The target is a transcriptional regulator of the MerR family from Gammaproteobacteria, and the sequence used may cover only one of its domains.

Target sequence: MQSNTDLYQLNSHLISFTQICDCCELPATTLAEMLDYGVIAPSAMTITEHEALYEAECIQKVRKAARLCRDLEVNIAGAALALDLLDEINTLRERLLIVE

The starting design is a helical minibinder of 88 residues.

Starting sequence: MSIELVEYWARKAIKAFAGRIPRFAQKFAERLGKAIKELKDKDDVERIKQLIQDGFDELLKDPEKRDIARRNKAAYDQLIEIIDELLA

The two are predicted to dock like this:
């Protein structure tokens, strides 16, 4: 039997909503709004509690959205739109590099 | 993709269909459509279709949300067409 350490390592990259709030020092209402506008997206759900789980990389997106809100003086919807458009630009640039 | 995660996205898409920014409704519908394509059980696909249809119908019945939902109907219709192709 593999040790309990192996089970924890399998789940080490998934974090909860509450853990994101704590790491980013954000109110739950702020993070919920970021979810509503698609700043982050869950990667899995727990079976027993139907709770969304996120990849730890989501922390970087949350912090970037918060910085956009501060620096551009936009609300979360505006930050989410900016992030969505930047992602689309990046995808198009990657396609241009591959087509050659 | 687990059915529980797809149900989560379905509920978010329904909420987005009542949103004033059509790009977000389109974004959530596209994400949901991709997630539904990864479901293997047609009974699960049928369940998600019913959830989406019921949710959108409730938006159309609400006088405060009806006009906004109509604005997002194209994204909804495209999603239903994708689901219907999977069930064919």

The site on the target comprises a helix end at Leu35 to Tyr37, the following loop from Gly38 through Met45 and beyond, and a second helical surface bearing Ala77, Ala80, Leu81 and Asp84. The binder meets it with its first two helices. All structures and binding effects described here are computed, and only experiment could confirm them. Each mutant is built from, and compared with, the best design so far, called the reference.

## Mutant 1: Trp9 and Arg31

The swaps are Trp9→Phe and Arg31→His. The binder's Trp9 rests on target Ala41 and Pro42, while Arg31 grazes Gly38, Ile40 and Ala41. The predicted result is that binding deteriorates sharply, and the starting design remains the reference. No reliable placement emerges for the mutant. Both swaps shorten side chains facing the same target loop, but their effects cannot be separated.

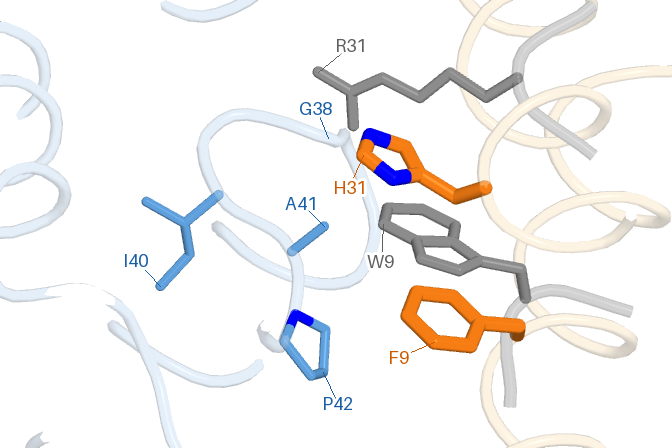
Trp9→Phe and Arg31→His near target Gly38, Ile40, Ala41 and Pro42, with old side chains gray, new ones orange and target residues blue. These views use one predicted model apiece and draw its polar contacts as dashes; some don't hold up in repeat predictions, and the text doesn't count them.

## Mutant 2: Glu4, Arg23 and Phe24

This mutant combines Glu4→Asp, Arg23→Leu and Phe24→Tyr. Glu4 touches target His50, Arg23 forms salt bridges with Asp84 and Glu88, and Phe24 lies against Tyr37, Ala80 and Leu81. With these swaps, binding is expected to weaken, so they are dropped. The model cannot dock the mutant with confidence. Leucine cannot form salt bridges, and tyrosine brings a hydroxyl to a largely nonpolar patch; either might contribute.

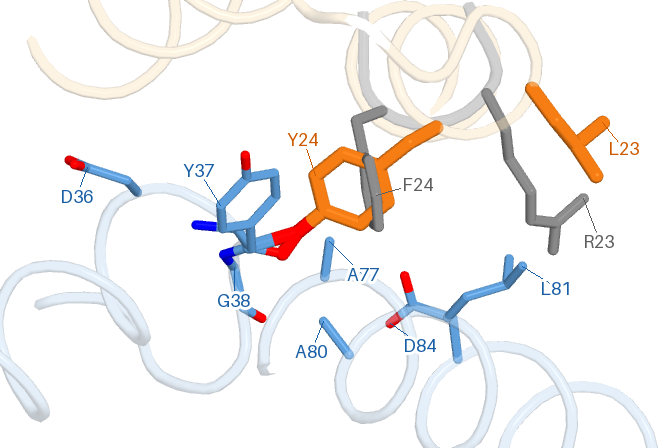
Phe24→Tyr and Arg23→Leu beside target Tyr37, Ala80, Leu81 and Asp84.

## Mutant 3: Met1, Tyr8 and Ile21

The swaps are Met1→Ser, Tyr8→Trp and Ile21→Leu. Of the old residues, only Tyr8 has a steady contact, with target Pro42. The mutant's predicted affinity increases, and it becomes the reference.

Trp8 keeps Pro42 and also reaches Leu35, while Ser1 and Leu21 make no lasting contact. Elsewhere, the binder's Lys27 gains a hydrogen bond to the backbone of target Tyr37 and packs against Gly38, and Trp9 loses Pro42. A larger ring spanning two nonpolar residues is a plausible source of the gain, though it is not tested alone.

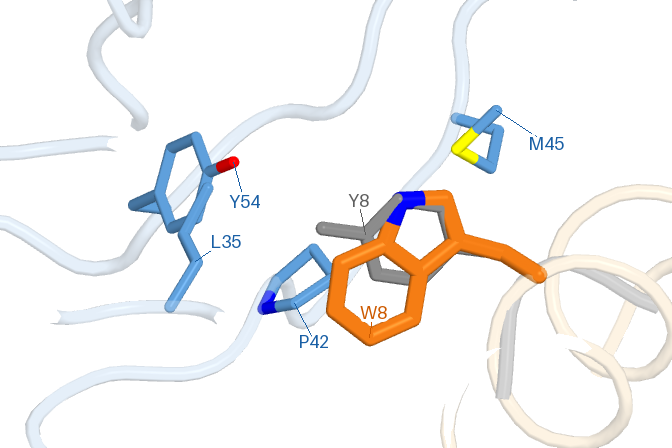
Tyr8→Trp among target Leu35, Pro42, Met45 and Tyr54.

## Mutant 4: Arg31

Arg31→Leu replaces a binder side chain that only brushes target Gly38 and Ala41. The computed outcome is much poorer binding, and the swap is discarded. The mutant finds no convincing position on the target. Such light contacts do not explain so large a loss, although arginine's length or charge may matter beside the loop.

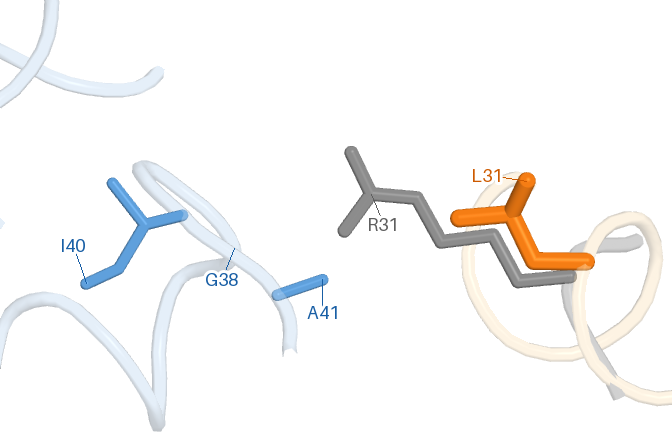
Arg31→Leu, laid onto the reference pose, near target Gly38, Ile40 and Ala41.

## Mutant 5: Glu4 and Arg23

Glu4→Lys is paired with Arg23→Tyr. In the current reference, Glu4 lies on target Met45, and Arg23 merely skims Leu81 and Asp84. When both swaps are applied, the models indicate that binding should strengthen greatly. This mutant is the new reference.

Lys4 retains Met45 and adds Glu49, an acidic neighbor that should suit lysine better than glutamate. Tyr23 packs against Leu81 and Asp84 and hydrogen-bonds to the latter, so it serves both a nonpolar and a polar partner. The binder's Phe24 also gains target Ala77. Either swap, or both, could account for the improvement.

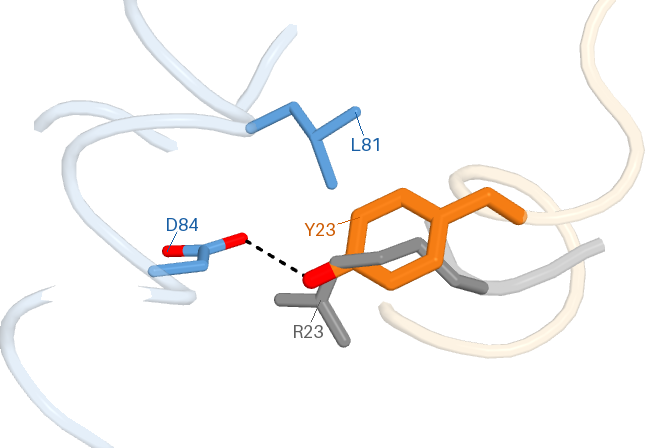
Arg23→Tyr beside target Leu81 and Asp84.

## Mutant 6: Leu21 and Tyr23

The swaps are Leu21→Phe and Tyr23→Met. Leu21 just reaches target Ala77, while Tyr23 holds Leu81 and Asp84. Predicted affinity falls steeply, and neither swap is kept. The bound arrangement becomes uncertain. Methionine cannot reproduce tyrosine's hydrogen bond to Asp84, but added bulk at position 21 could also be responsible.

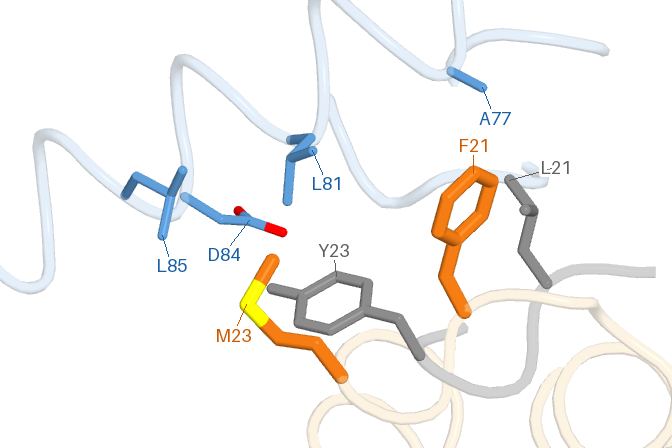
Tyr23→Met and Leu21→Phe near target Ala77, Leu81, Asp84 and Leu85.

## Mutant 7: Tyr23 and Lys27

Tyr23→Phe is combined with Lys27→Ala. Both old residues engage target Asp84, Tyr23 by a hydrogen bond and Lys27 by a salt bridge, and Lys27 also bonds to the backbone of Tyr37 and Gly38. In the prediction, binding deteriorates severely, leaving the reference unchanged. No dependable complex is obtained. The swaps remove the groups that make all these polar links, which probably explains the loss without showing which residue matters more.

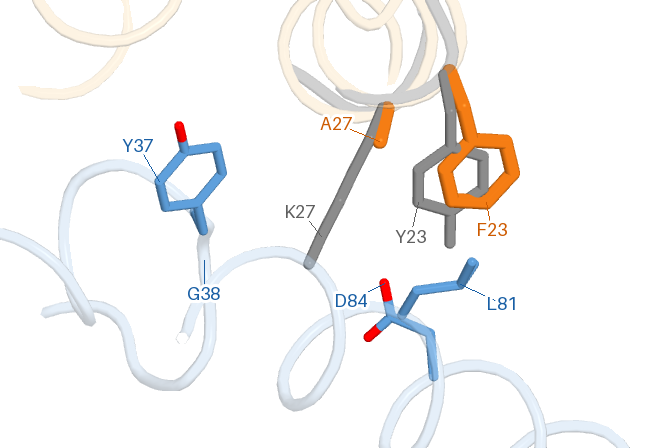
Tyr23→Phe and Lys27→Ala, laid onto the reference pose, with target Tyr37, Gly38, Leu81 and Asp84.

## Mutant 8: Phe24

Phe24→Gln replaces the binder ring that sits against target Tyr37, Ala77 and Ala80. With this swap, binding is expected to weaken greatly, and phenylalanine stays. Gln24 keeps Tyr37 but loses both alanines. Their small side chains offer a shallow nonpolar surface, which a broad ring probably covers better than a polar amide can.

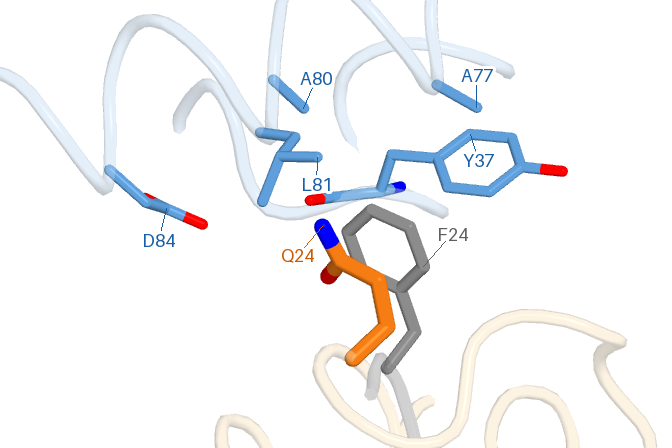
Phe24→Gln among target Tyr37, Ala77, Ala80, Leu81 and Asp84.

## Mutant 9: Phe24 and Lys27

Here Phe24→Gln is joined by Lys27→Arg. Phe24 covers target Tyr37, Ala77 and Ala80, and Lys27 links Asp84 to the backbone of Tyr37 and Gly38. The mutant's computed affinity is far below that of the reference, so it is set aside.

Gln24 touches Tyr37 and hydrogen-bonds to the backbone of Ala77. Arg27 keeps its bonds to Tyr37 and Asp84, but trades Gly38 for packing on Ala80 and Leu81. The binder's Arg31 gains a salt bridge to target Asp84 while approaching the like-charged Lys61, and Lys4, Leu5 and Lys15 each lose packing. The new polar bonds apparently cannot make up for the missing ring.

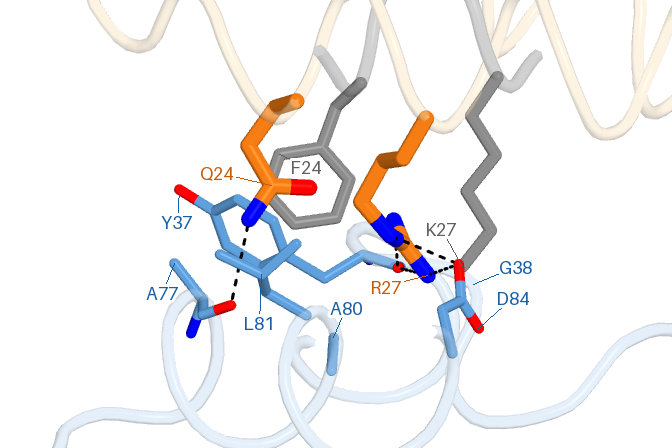
Lys27→Arg and Phe24→Gln with target Tyr37, Gly38, Ala77, Ala80, Leu81 and Asp84.

## Mutant 10: Leu5, Trp9 and Phe24

The swaps are Leu5→Met, Trp9→Asp and Phe24→Met. Leu5 lies along target Pro42, Ser43 and Met45, Trp9 on Ala41, and Phe24 on Tyr37, Ala77 and Ala80. The forecast is a large loss of binding, and none is retained. The model settles on no trustworthy pose. Losing the ring at position 24 is a likely contributor, as may be a new negative charge near an already acidic site.

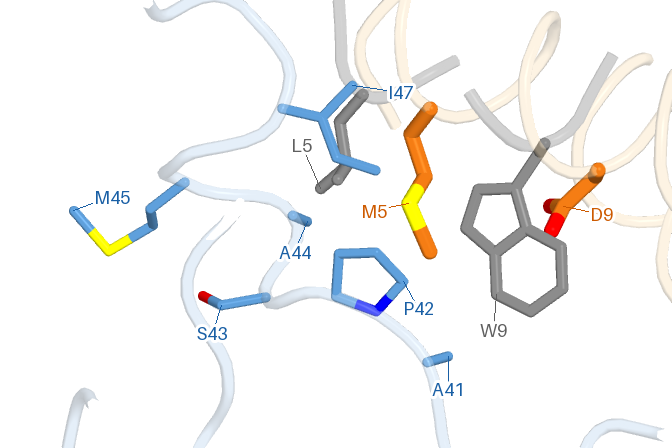
Leu5→Met and Trp9→Asp along target Ala41, Pro42, Ser43, Ala44 and Met45.

## Mutant 11: Trp9

Trp9→His changes a binder residue that now packs only against target Ala41. With histidine in place, binding is predicted to strengthen, and the mutant becomes the reference.

His9 itself touches Ala41 and Pro42 only lightly. However, the binder's Arg31 now packs against Ala41 and hydrogen-bonds to the backbone of Gly38. The smaller ring may give arginine room to reach the loop. If so, the poor predictions for phenylalanine and aspartate here could reflect their chemistry or their accompanying swaps, which in the first case removed Arg31 itself.

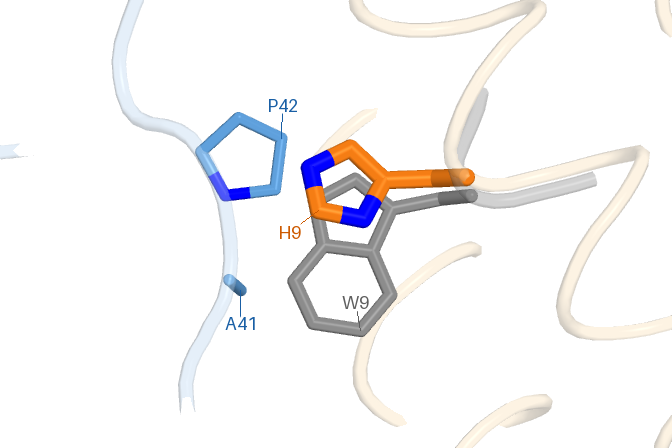
Trp9→His beside target Ala41 and Pro42.

## Mutant 12: Phe28

Phe28→His alters the binder ring lying over target Asp36, Tyr37 and Gly38. Predicted affinity is roughly maintained, and the reference stands. His28 packs against Asp36 and hydrogen-bonds to its backbone, but gives up the other two residues. The binder's Lys12 gains target Leu35, and Arg31 shifts its packing from Ala41 to Gly38. The new bond may offset the lost packing.

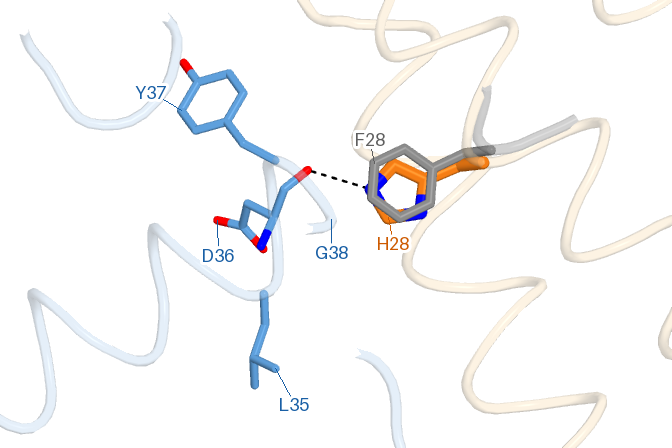
Phe28→His near target Leu35, Asp36, Tyr37 and Gly38.

## Mutant 13: Gln78

Gln78→Arg lies in the binder's fourth helix, where glutamine has no steady target contact. Binding holds about steady in the calculation, and the swap is not adopted. Arg78 likewise stays clear of the target, which probably explains the indifference, although Arg31 again moves its packing from target Ala41 to Gly38.

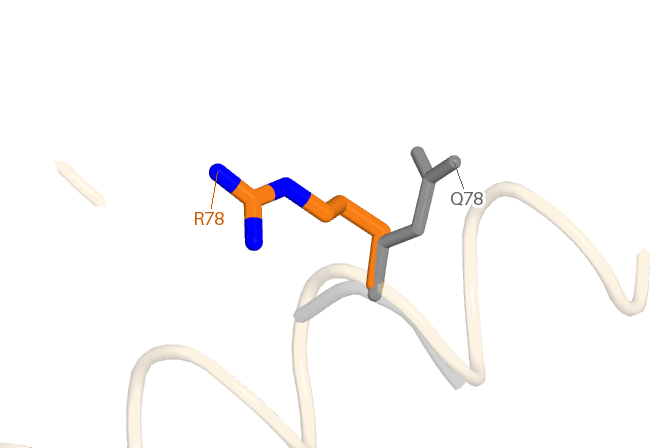
Gln78→Arg, with no target residue close enough to be drawn.

## Mutant 14: Arg11, Arg31 and Lys40

This mutant carries Arg11→Asp, Arg31→Asn and Lys40→Glu. Among the old residues, only Arg31 engages the target, at the Gly38 backbone and Ala41. With all three swaps, binding is expected to weaken considerably, so the reference is kept.

None of the new residues makes a stable contact, though the binder's Trp8 picks up target Ala41. Asparagine is probably too short to replace arginine at the loop. The swaps also make the binder more negative, which may be unfavorable opposite an acidic target.

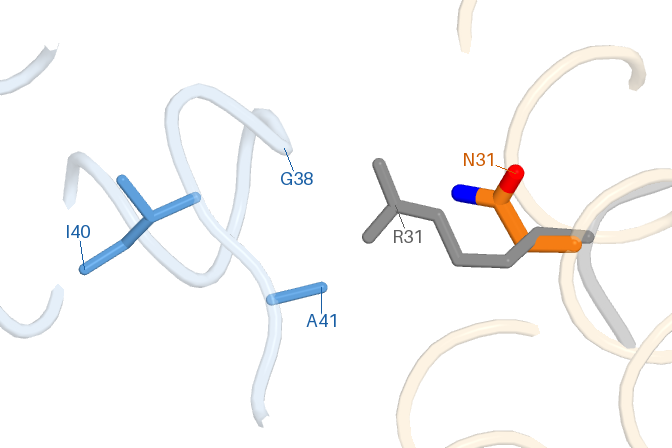
Arg31→Asn near target Gly38, Ile40 and Ala41.

## Mutant 15: Lys40

Lys40→Glu is now made alone, in a binder loop with no lasting target contact. Modelled affinity is essentially unchanged, and lysine remains. Glu40 does not engage the target either. This suggests that the previous mutant's loss arises at position 31, position 11 or both, with Arg31 the likelier given its contacts.

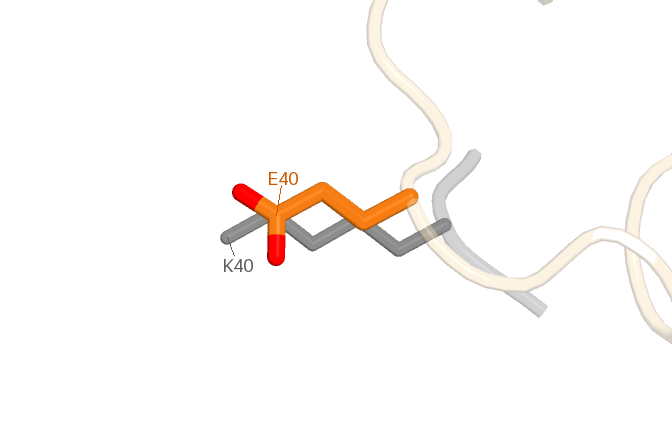
Lys40→Glu, with no target residue within drawing range.

## Mutant 16: Leu5, Phe24 and Phe28

The swaps are Leu5→Glu, Phe24→Asp and Phe28→Met. Leu5 runs along target Pro42 to Met45, Phe24 covers Tyr37, Ala77 and Ala80, and Phe28 spans Asp36 to Gly38. The prediction is that binding deteriorates heavily, and the mutant is dropped. Its position on the target cannot be assigned with confidence. Putting carboxylates in place of two nonpolar packing residues is probably costly, but no single swap can be blamed.

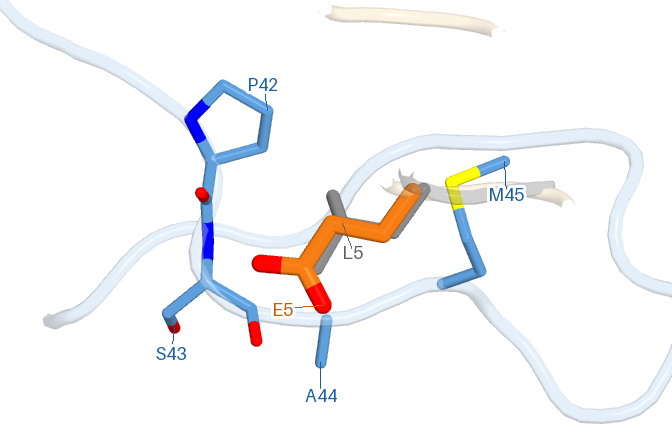
Leu5→Glu, laid onto the reference pose, along target Pro42, Ser43, Ala44 and Met45.

## Mutant 17: Ile3 and Phe28

Ile3→Tyr accompanies Phe28→His. Ile3 has no regular target contact, whereas Phe28 lies over target Asp36, Tyr37 and Gly38. With these swaps, predicted binding persists at about the same level, and the reference is retained. Tyr3 adds no contact, His28 again bonds to the Asp36 backbone, and Arg31 exchanges Ala41 for Gly38 as its packing partner. As before, position 28 appears to accept either ring.

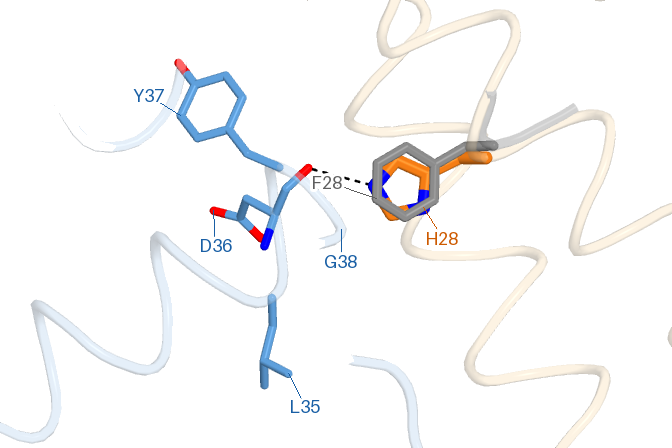
Phe28→His with target Leu35, Asp36, Tyr37 and Gly38.

## The final design

The best design overall is mutant 11, which carries Met1→Ser, Glu4→Lys, Tyr8→Trp, Trp9→His, Ile21→Leu and Arg23→Tyr. It is predicted to bind far better than the starting design, and its interface is modelled with confidence.

Final sequence: SSIKLVEWHARKAIKAFAGRLPYFAQKFAERLGKAIKELKDKDDVERIKQLIQDGFDELLKDPEKRDIARRNKAAYDQLIEIIDELLA

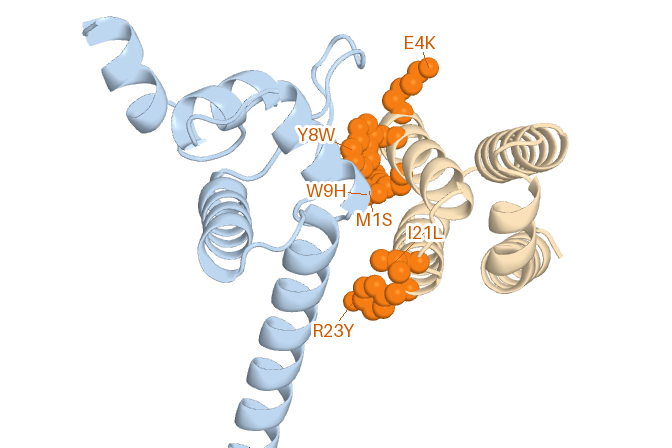
The whole final complex, with the target pale blue, the binder pale orange and side chains that differ from the start as orange spheres.

## What the target asks of a binder

On the binder's second helix, the predictions favor phenylalanine at position 24, covering target Tyr37, Ala77 and Ala80, and a long, basic arginine at 31, reaching the Gly38 backbone. Single swaps support both choices. Tyr23 and Lys27, which share target Asp84 and tie it to Leu81 and the Tyr37–Gly38 backbone, also appear important, though neither is changed alone. Position 28 accepts phenylalanine or histidine.

On the first helix, the favored arrangement sets nonpolar Leu5 and Trp8 against the surface around target Pro42, with histidine in preference to tryptophan at position 9. Lys4 faces target Glu49, and Lys12 and Lys15, which are never varied, pair with Asp36.

The predictions argue against polar replacements for Phe24, shorter side chains at 31, stripping the binder's polar partners from target Asp84, and, more tentatively, acidic residues on the binding face. The swaps tried away from that face, at binder positions 3, 40 and 78, offer no computed advantage.